Recognition of ribosomal protein S24e by a helical minibinder

This site on the archaeal 30S ribosomal protein S24e sets exposed leucines beside several acidic side chains. The two pose different chemical problems: leucine is readily buried, whereas a carboxylate gives up its water at a cost unless it finds a polar partner. Here a 74-residue minibinder is varied against this surface, one edit at a time. All structures and effects on binding are computed rather than measured, and reflect how a predictive model judges the interface.

Target sequence: MEIIERKENTLLGRVEIFFALNHANAPTPSLSKMIEMVMKLEPGSKKDLIYIKNVNTRFGMARTNGLALIYESEEDANLEPEYIKSRHEIPEESSAEVSEGGDE

Starting binder: SPAMRAARFLARAFRRYLRRQGVSPDQEIEDAFARVRDHIIEKAMRKGLSEDEMERMLVAHLAKFLERARAAAQ

Computed backbone of the complex, before any changes:
């Protein structure tokens, strides 16, 4: 994951990262995967305070652009539209529900 | 349109609030307002917020912006 632009938005209490992904020979990464990548770029960030928006993959190219918003608090993050918040509260992959098969 | 009316209402409320606070908006405040405006309009279109409810939401965010701006200036 490559940072195109990074801005600290003090008034809104968030860091704004415009990013690009090259994913040759792979599908577009999931929302959860992009959040993991953002956490690696911004140590100390919290998963629940990261929102991924404006994800766009150029047609015929294995390149995806997006915007990551990293909020300081839940109060600040409340600014996000409900549909965005709902998407980030529910894991994109449902296989986590098959826990009984994976536990010792 | 209802969204256009809400946008004009919020723009007037924004200017009125900053004037009462003695603050001239700069680009950072304008950009933050635009984000909050879009948020309030989206919620208003979904839930049918009154002008009073929209203004209370706006003022709460603007008060936070000014508090943060003052803290950064120190």
């Amino acid at each position: 994951m490559e940072i195109i632009e990074r801005k600290e938005n003090t008034l809104l209490g968030r860091v704004e990262i415009f990013f690009a992904l090259n994913h040759a020979n792979a599908p577009t990464p999931s929302l959860s995967k992009m959040i993991e990548m953002v956490m690696k770029l911004e140590p100390g960030s919290k998963k629940d305070l990261i929102y991924i928006k404006n994800v766009n993959t150029r047609f015929g190219m294995a390149r995806t652009n997006g915007l990551a918003l990293i909020y300081e608090s839940e109060e600040d993050a409340n600014l996000e539209p409900e549909y965005i918040k709902s998407r980030h509260e529910i894991p994109e992959e449902s296989s986590a529900e098959v826990s009984e098969g994976g536990d010792e | 349109s209802p969204a256009m009316r809400a946008a004009r209402f919020l723009a007037r409320a924004f200017r009125r609030y900053l004037r009462r606070q003695g603050v001239s908006p700069d680009q950072e405040i304008e950009d933050a307002f635009a984000r909050v405006r879009d948020h309030i309009i989206e919620k208003a279109m979904r839930k049918g917020l009154s002008e009073d409810e929209m203004e209370r939401m706006l003022v709460a965010h603007l008060a936070k912006f000014l508090e943060r701006a003052r803290a950064a200036a120190q």

At the start, binder helix 2 lays E28, I29 and A32 against target L11, and A32 and R35 against L12. Binder V36 and H39 cover target L79. From helix 3, H61 also meets L79, F65 rests on L11 and L12, K64 pairs with target E75 and D76, and R68 reaches T10, L11 and D76. Each candidate is made from, and compared with, the best design so far, called the template.

E42N, in helix 2, is predicted to weaken binding to the target. The glutamate only grazes target P81 and Y83, yet with the shorter, neutral asparagine the binder cannot be placed with confidence. Such light contacts do not explain the loss.

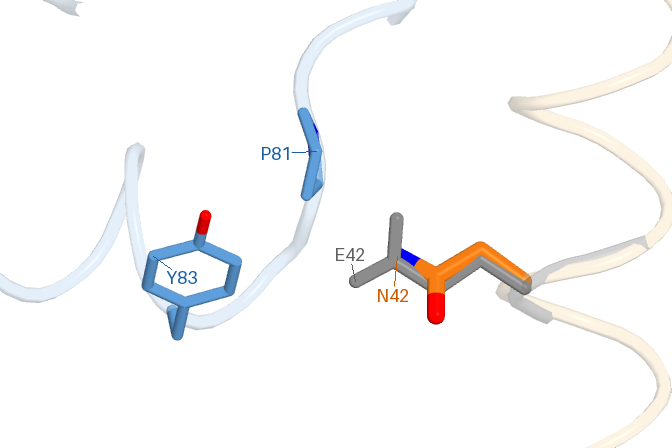
E42N near target P81 and Y83, with the old side chain in gray, the new one in orange and target residues in blue. Dashes in these pictures mark polar contacts in a single prediction; some don't hold up in repeat predictions, and the text doesn't count them.

Set against the template, V36N is expected to underperform it by a wide margin. This helix 2 valine lies against target L79, and the asparagine candidate has no reliable docking position. A polar amide is probably a poor neighbor for a leucine side chain, which offers it no hydrogen bonds.

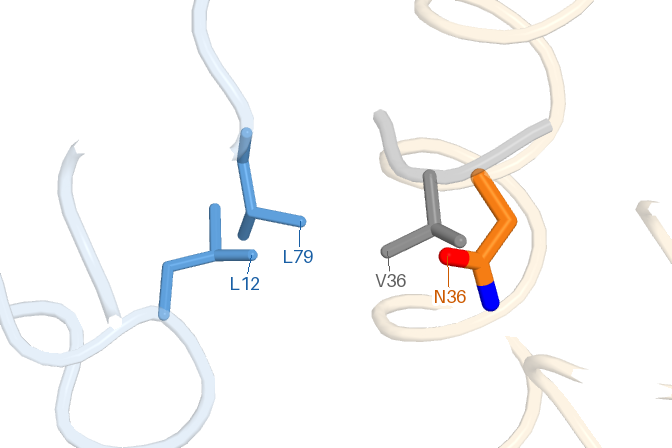
V36N beside target L12 and L79.

When E42V is introduced, the modelled complex is weaker. A branched hydrocarbon replaces the glutamate near target P81 and Y83, and the binding mode again becomes uncertain. Nearness to two rings is apparently not enough to make this a site for valine.

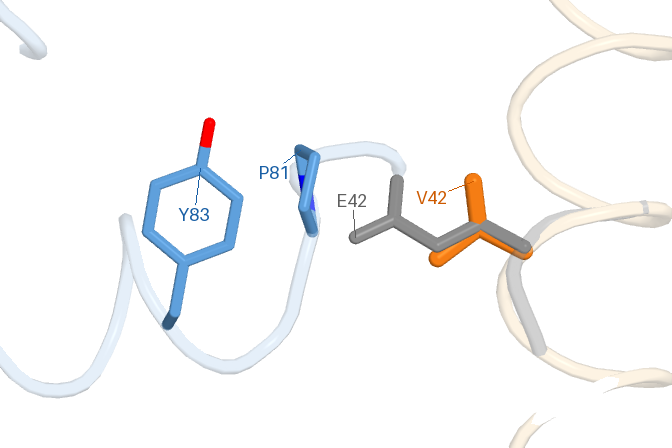
E42V laid onto the template's pose, with target P81 and Y83.

K43Q greatly strengthens predicted binding. The lysine in helix 2 has no lasting partner, and the glutamine merely brushes target E82. The clearer change is at binder R35, which gains a hydrogen bond to the backbone of target L79 and no longer sits close to the like charge of target R14. The benefit may therefore be indirect, through a shift in how the helix is seated. This candidate becomes the template.

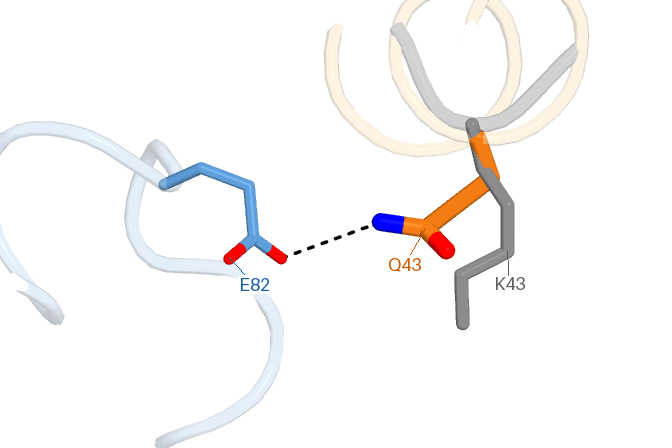
K43Q near target E82, with the old binder laid onto the new pose.

The E42A candidate is computed to fall far short of this template. With Q43 present, binder E42 lies against target E82 and hydrogen-bonds to its backbone, despite their shared negative charge. Alanine's methyl group cannot make that bond, which may be why no dependable complex emerges.

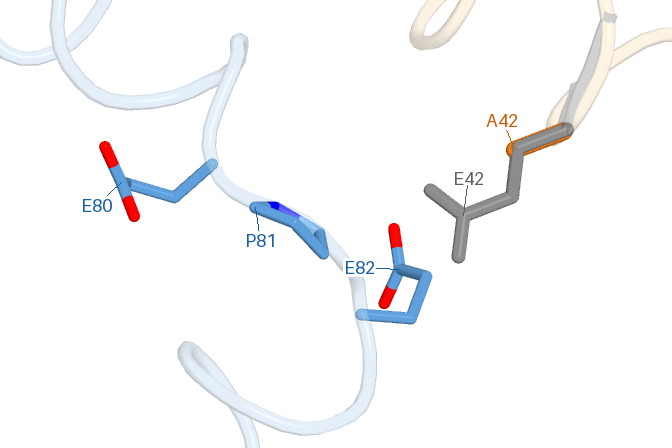
E42A laid onto the template's pose, with target E80, P81 and E82.

With K64N in helix 3, the predicted complex is much weaker. The lysine forms salt bridges with target E75 and D76, whereas the asparagine leaves the binder's placement unresolved. An acidic patch suits a long, positively charged side chain, and the edit probably suffers from losing both reach and charge.

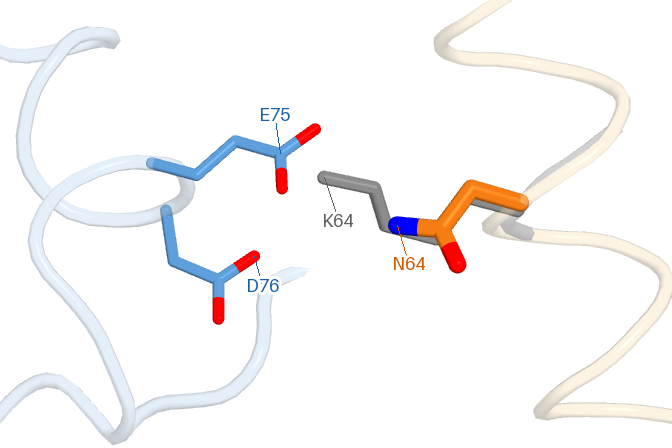
K64N laid onto the template's pose, with target E75 and D76.

E42H is expected to weaken binding sharply. The glutamate's contact with the backbone of target E82 gives way to an uncertain binding mode. Histidine can form hydrogen bonds, but its ring presumably cannot reproduce the geometry or charge of a carboxylate on a flexible stem.

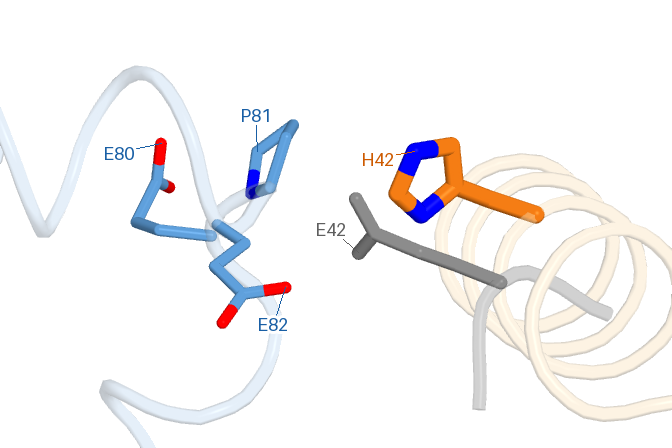
E42H beside target E80, P81 and E82.

In the calculation, F65W stands far below the template. The phenylalanine on helix 3 covers target L11 and L12, but the tryptophan candidate finds no convincing fit. Both residues are aromatic, so the likely difficulty is the extra bulk of the indole.

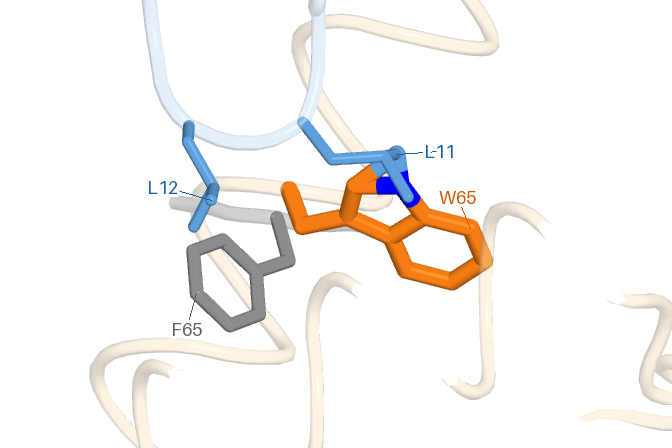
F65W beside target L11 and L12.

When R46H is introduced, the modelled complex is about as tight as before. The arginine in helix 2 leans on target E82, while the histidine keeps no consistent contact. That contact seems to contribute little, and the template retains R46.

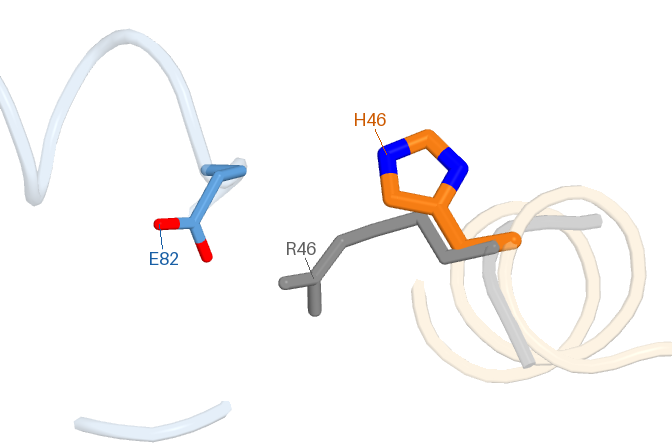
R46H near target E82.

E42K greatly weakens predicted binding. Reversing the charge might seem attractive next to target E82, but the lysine candidate has no well-defined position on the target. A plausible reading is that the glutamate accepts a hydrogen bond from the backbone, which a lysine side chain cannot do, and that this matters more than the nearby like charge.

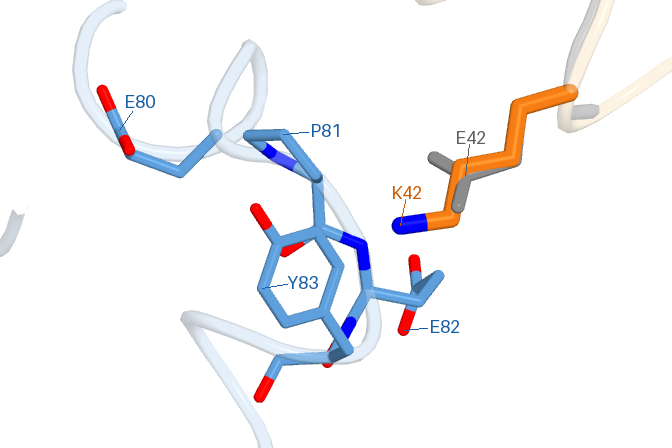
E42K laid onto the template's pose, with target E80, P81, E82 and Y83.

Compared with the template, F65M is predicted to outperform it. Methionine keeps the contact with target L11 and gives up the one with L12. Binder R68 gains a salt bridge with target E72 while losing its packing and backbone hydrogen bond to L11, and binder V36 eases away from target L79. A slimmer, flexible side chain may let helix 3 settle toward the acidic residues, a reading consistent with the result for tryptophan. F65M is carried forward with K43Q.

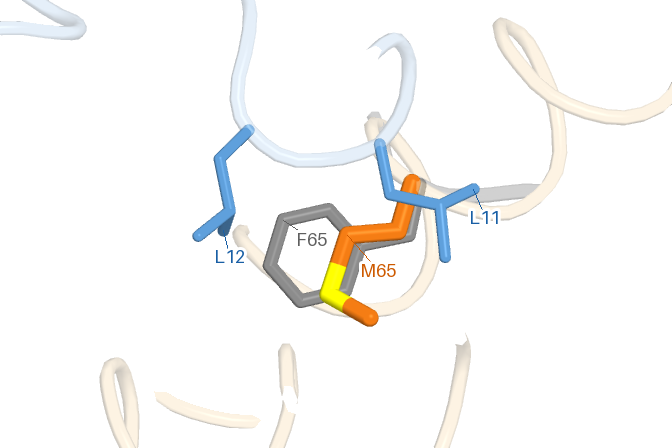
F65M beside target L11 and L12.

Once Q43I is made, the computed complex is weaker. In the current template, binder Q43 hydrogen-bonds to target E82. Isoleucine has no polar group to offer and makes no lasting contact, and binder R46 also loses touch with E82. The neutral amide appears to suit this position better than either a hydrocarbon or the original lysine.

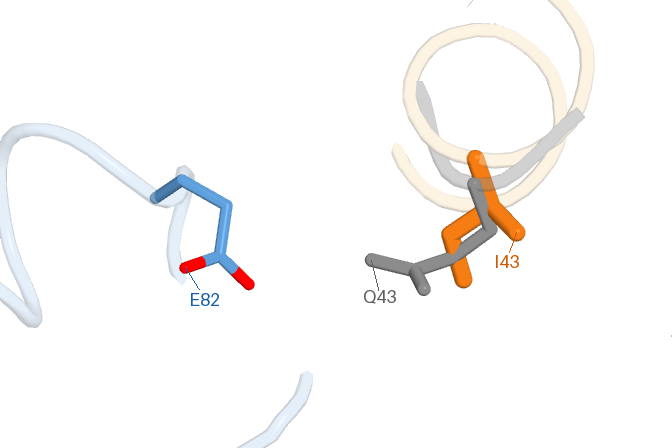
Q43I near target E82.

E42M is predicted to weaken binding severely. Methionine preserves the glutamate's packing against target P81, but neither its contact with E82 nor the backbone hydrogen bond. Binder Q43 and R46 also let go of E82, while binder R35 leaves P81 and is again close to target R14. This suggests that E42 anchors a whole stretch of helix 2, and that similar length is no substitute for its carboxylate.

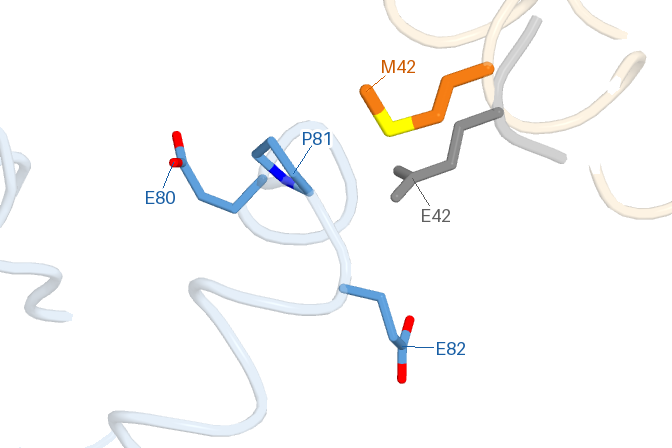
E42M beside target E80, P81 and E82.

The A32W candidate roughly matches the template in predicted binding. Tryptophan, like alanine, meets target L11 and L12 from helix 2. Binder V36 regains target L79, and binder R68 recovers its packing and backbone bond to L11, but R68 leaves target T10 and binder I29 leaves L11. The gains and losses seem to cancel, and A32 stays.

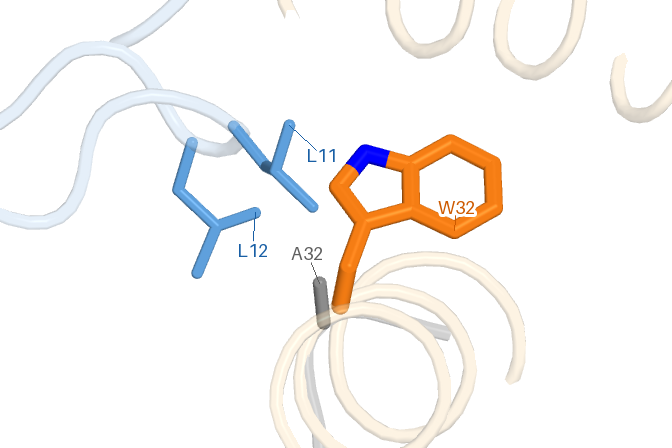
A32W beside target L11 and L12.

When V36R is introduced, the complex is expected to be far weaker. The valine now only skims target L12 and L79, yet arginine leaves the binder without a credible docked arrangement. As with asparagine, a polar group is probably unwelcome among these leucines, and arginine adds bulk as well.

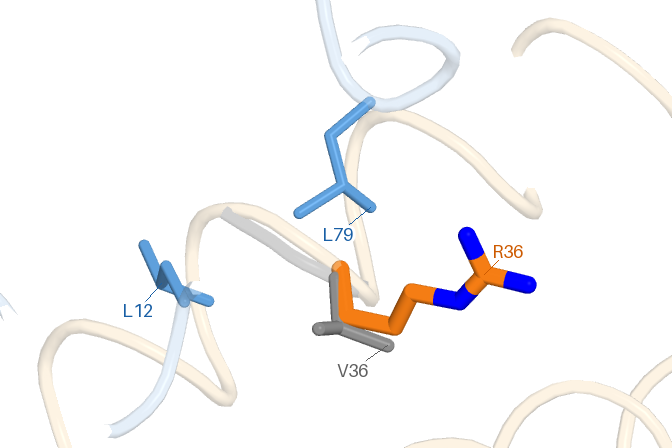
V36R laid onto the template's pose, with target L12 and L79.

R35V strengthens modelled binding. The helix 2 arginine lies against target L12, L79 and P81 and hydrogen-bonds to the L79 backbone; valine keeps only the leucine contacts. A compact hydrocarbon may cover them without the cost of confining a long, charged side chain in the neighborhood of target R14. R35V joins K43Q and F65M in the template.

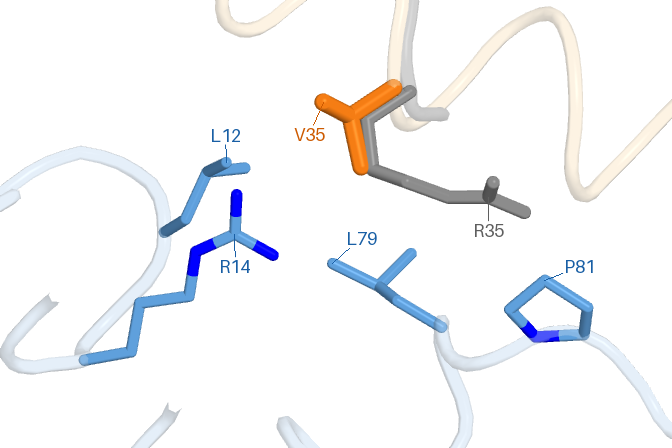
R35V with target L12, R14, L79 and P81.

Against this template, F14M is computed to come out about even. Neither side chain at this helix 1 position keeps contact with the target. Binder I29 loses its packing on target L11 at no evident cost, and the edit is not carried forward.

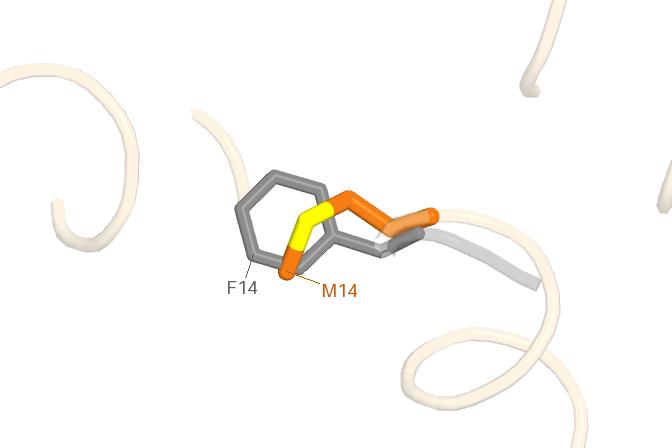
F14M, with no target residue close enough to be drawn.

With R68N, the predicted complex is much weaker. The arginine on helix 3 rests on target T10 and forms salt bridges with E72 and D76. Asparagine hardly reaches T10 and L11, and binder E28 loses its contact with L11 too. As at position 64, the likely cause is the loss of a long, positive partner for the target's carboxylates.

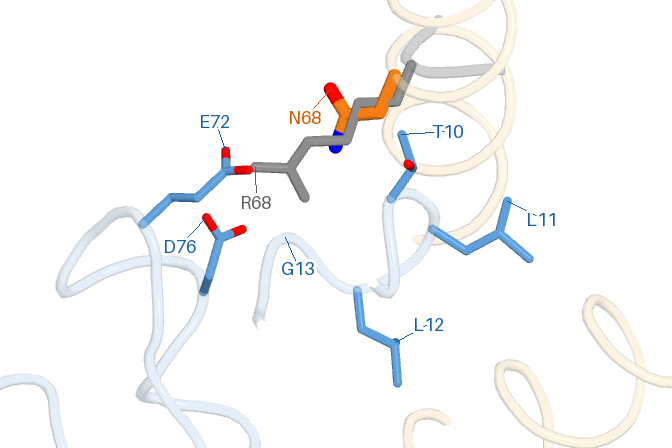
R68N with target T10, L11, L12, G13, E72 and D76.

The best design in the series is R35V/K43Q/F65M. Its interface is modelled with confidence, and it is predicted to bind far better than the starting binder.

Final binder: SPAMRAARFLARAFRRYLRRQGVSPDQEIEDAFAVVRDHIIEQAMRKGLSEDEMERMLVAHLAKMLERARAAAQ

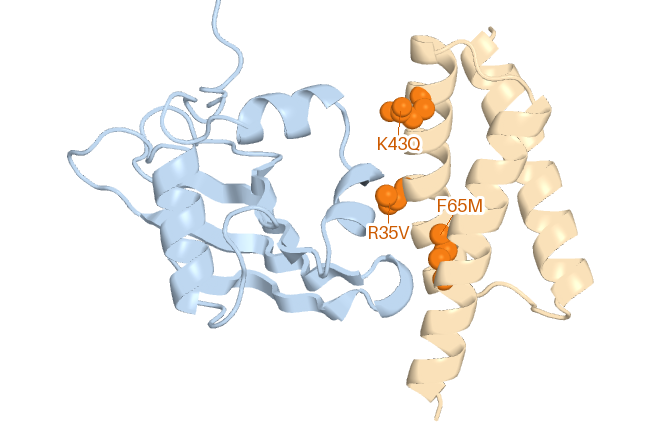
The final complex, with the target in pale blue, the binder in pale orange and the side chains that differ from the start as orange spheres.

Over target L11, L12 and L79, the predictions favor nonpolar side chains of modest size: valine at binder positions 35 and 36 and methionine at 65, with E28, I29, A32, H39 and H61 completing the cover. They disfavor asparagine or arginine at 36 and tryptophan at 65, although position 32 tolerates that bulk. Opposite target E72, E75 and D76, they favor the long, positive K64 and R68, and a short amide replaces neither.

Near target P81 and E82, the predictions appear to favor hydrogen bonding over simple charge matching. Binder position 42 prefers glutamate to every alternative tried, whether small, nonpolar, polar or positive, and position 43 does best with glutamine, while position 46 is more forgiving. The favored binder thus covers the leucines without crowding them, meets the acidic patch with positive charge from helix 3, and holds target E82 through E42 and Q43 on helix 2.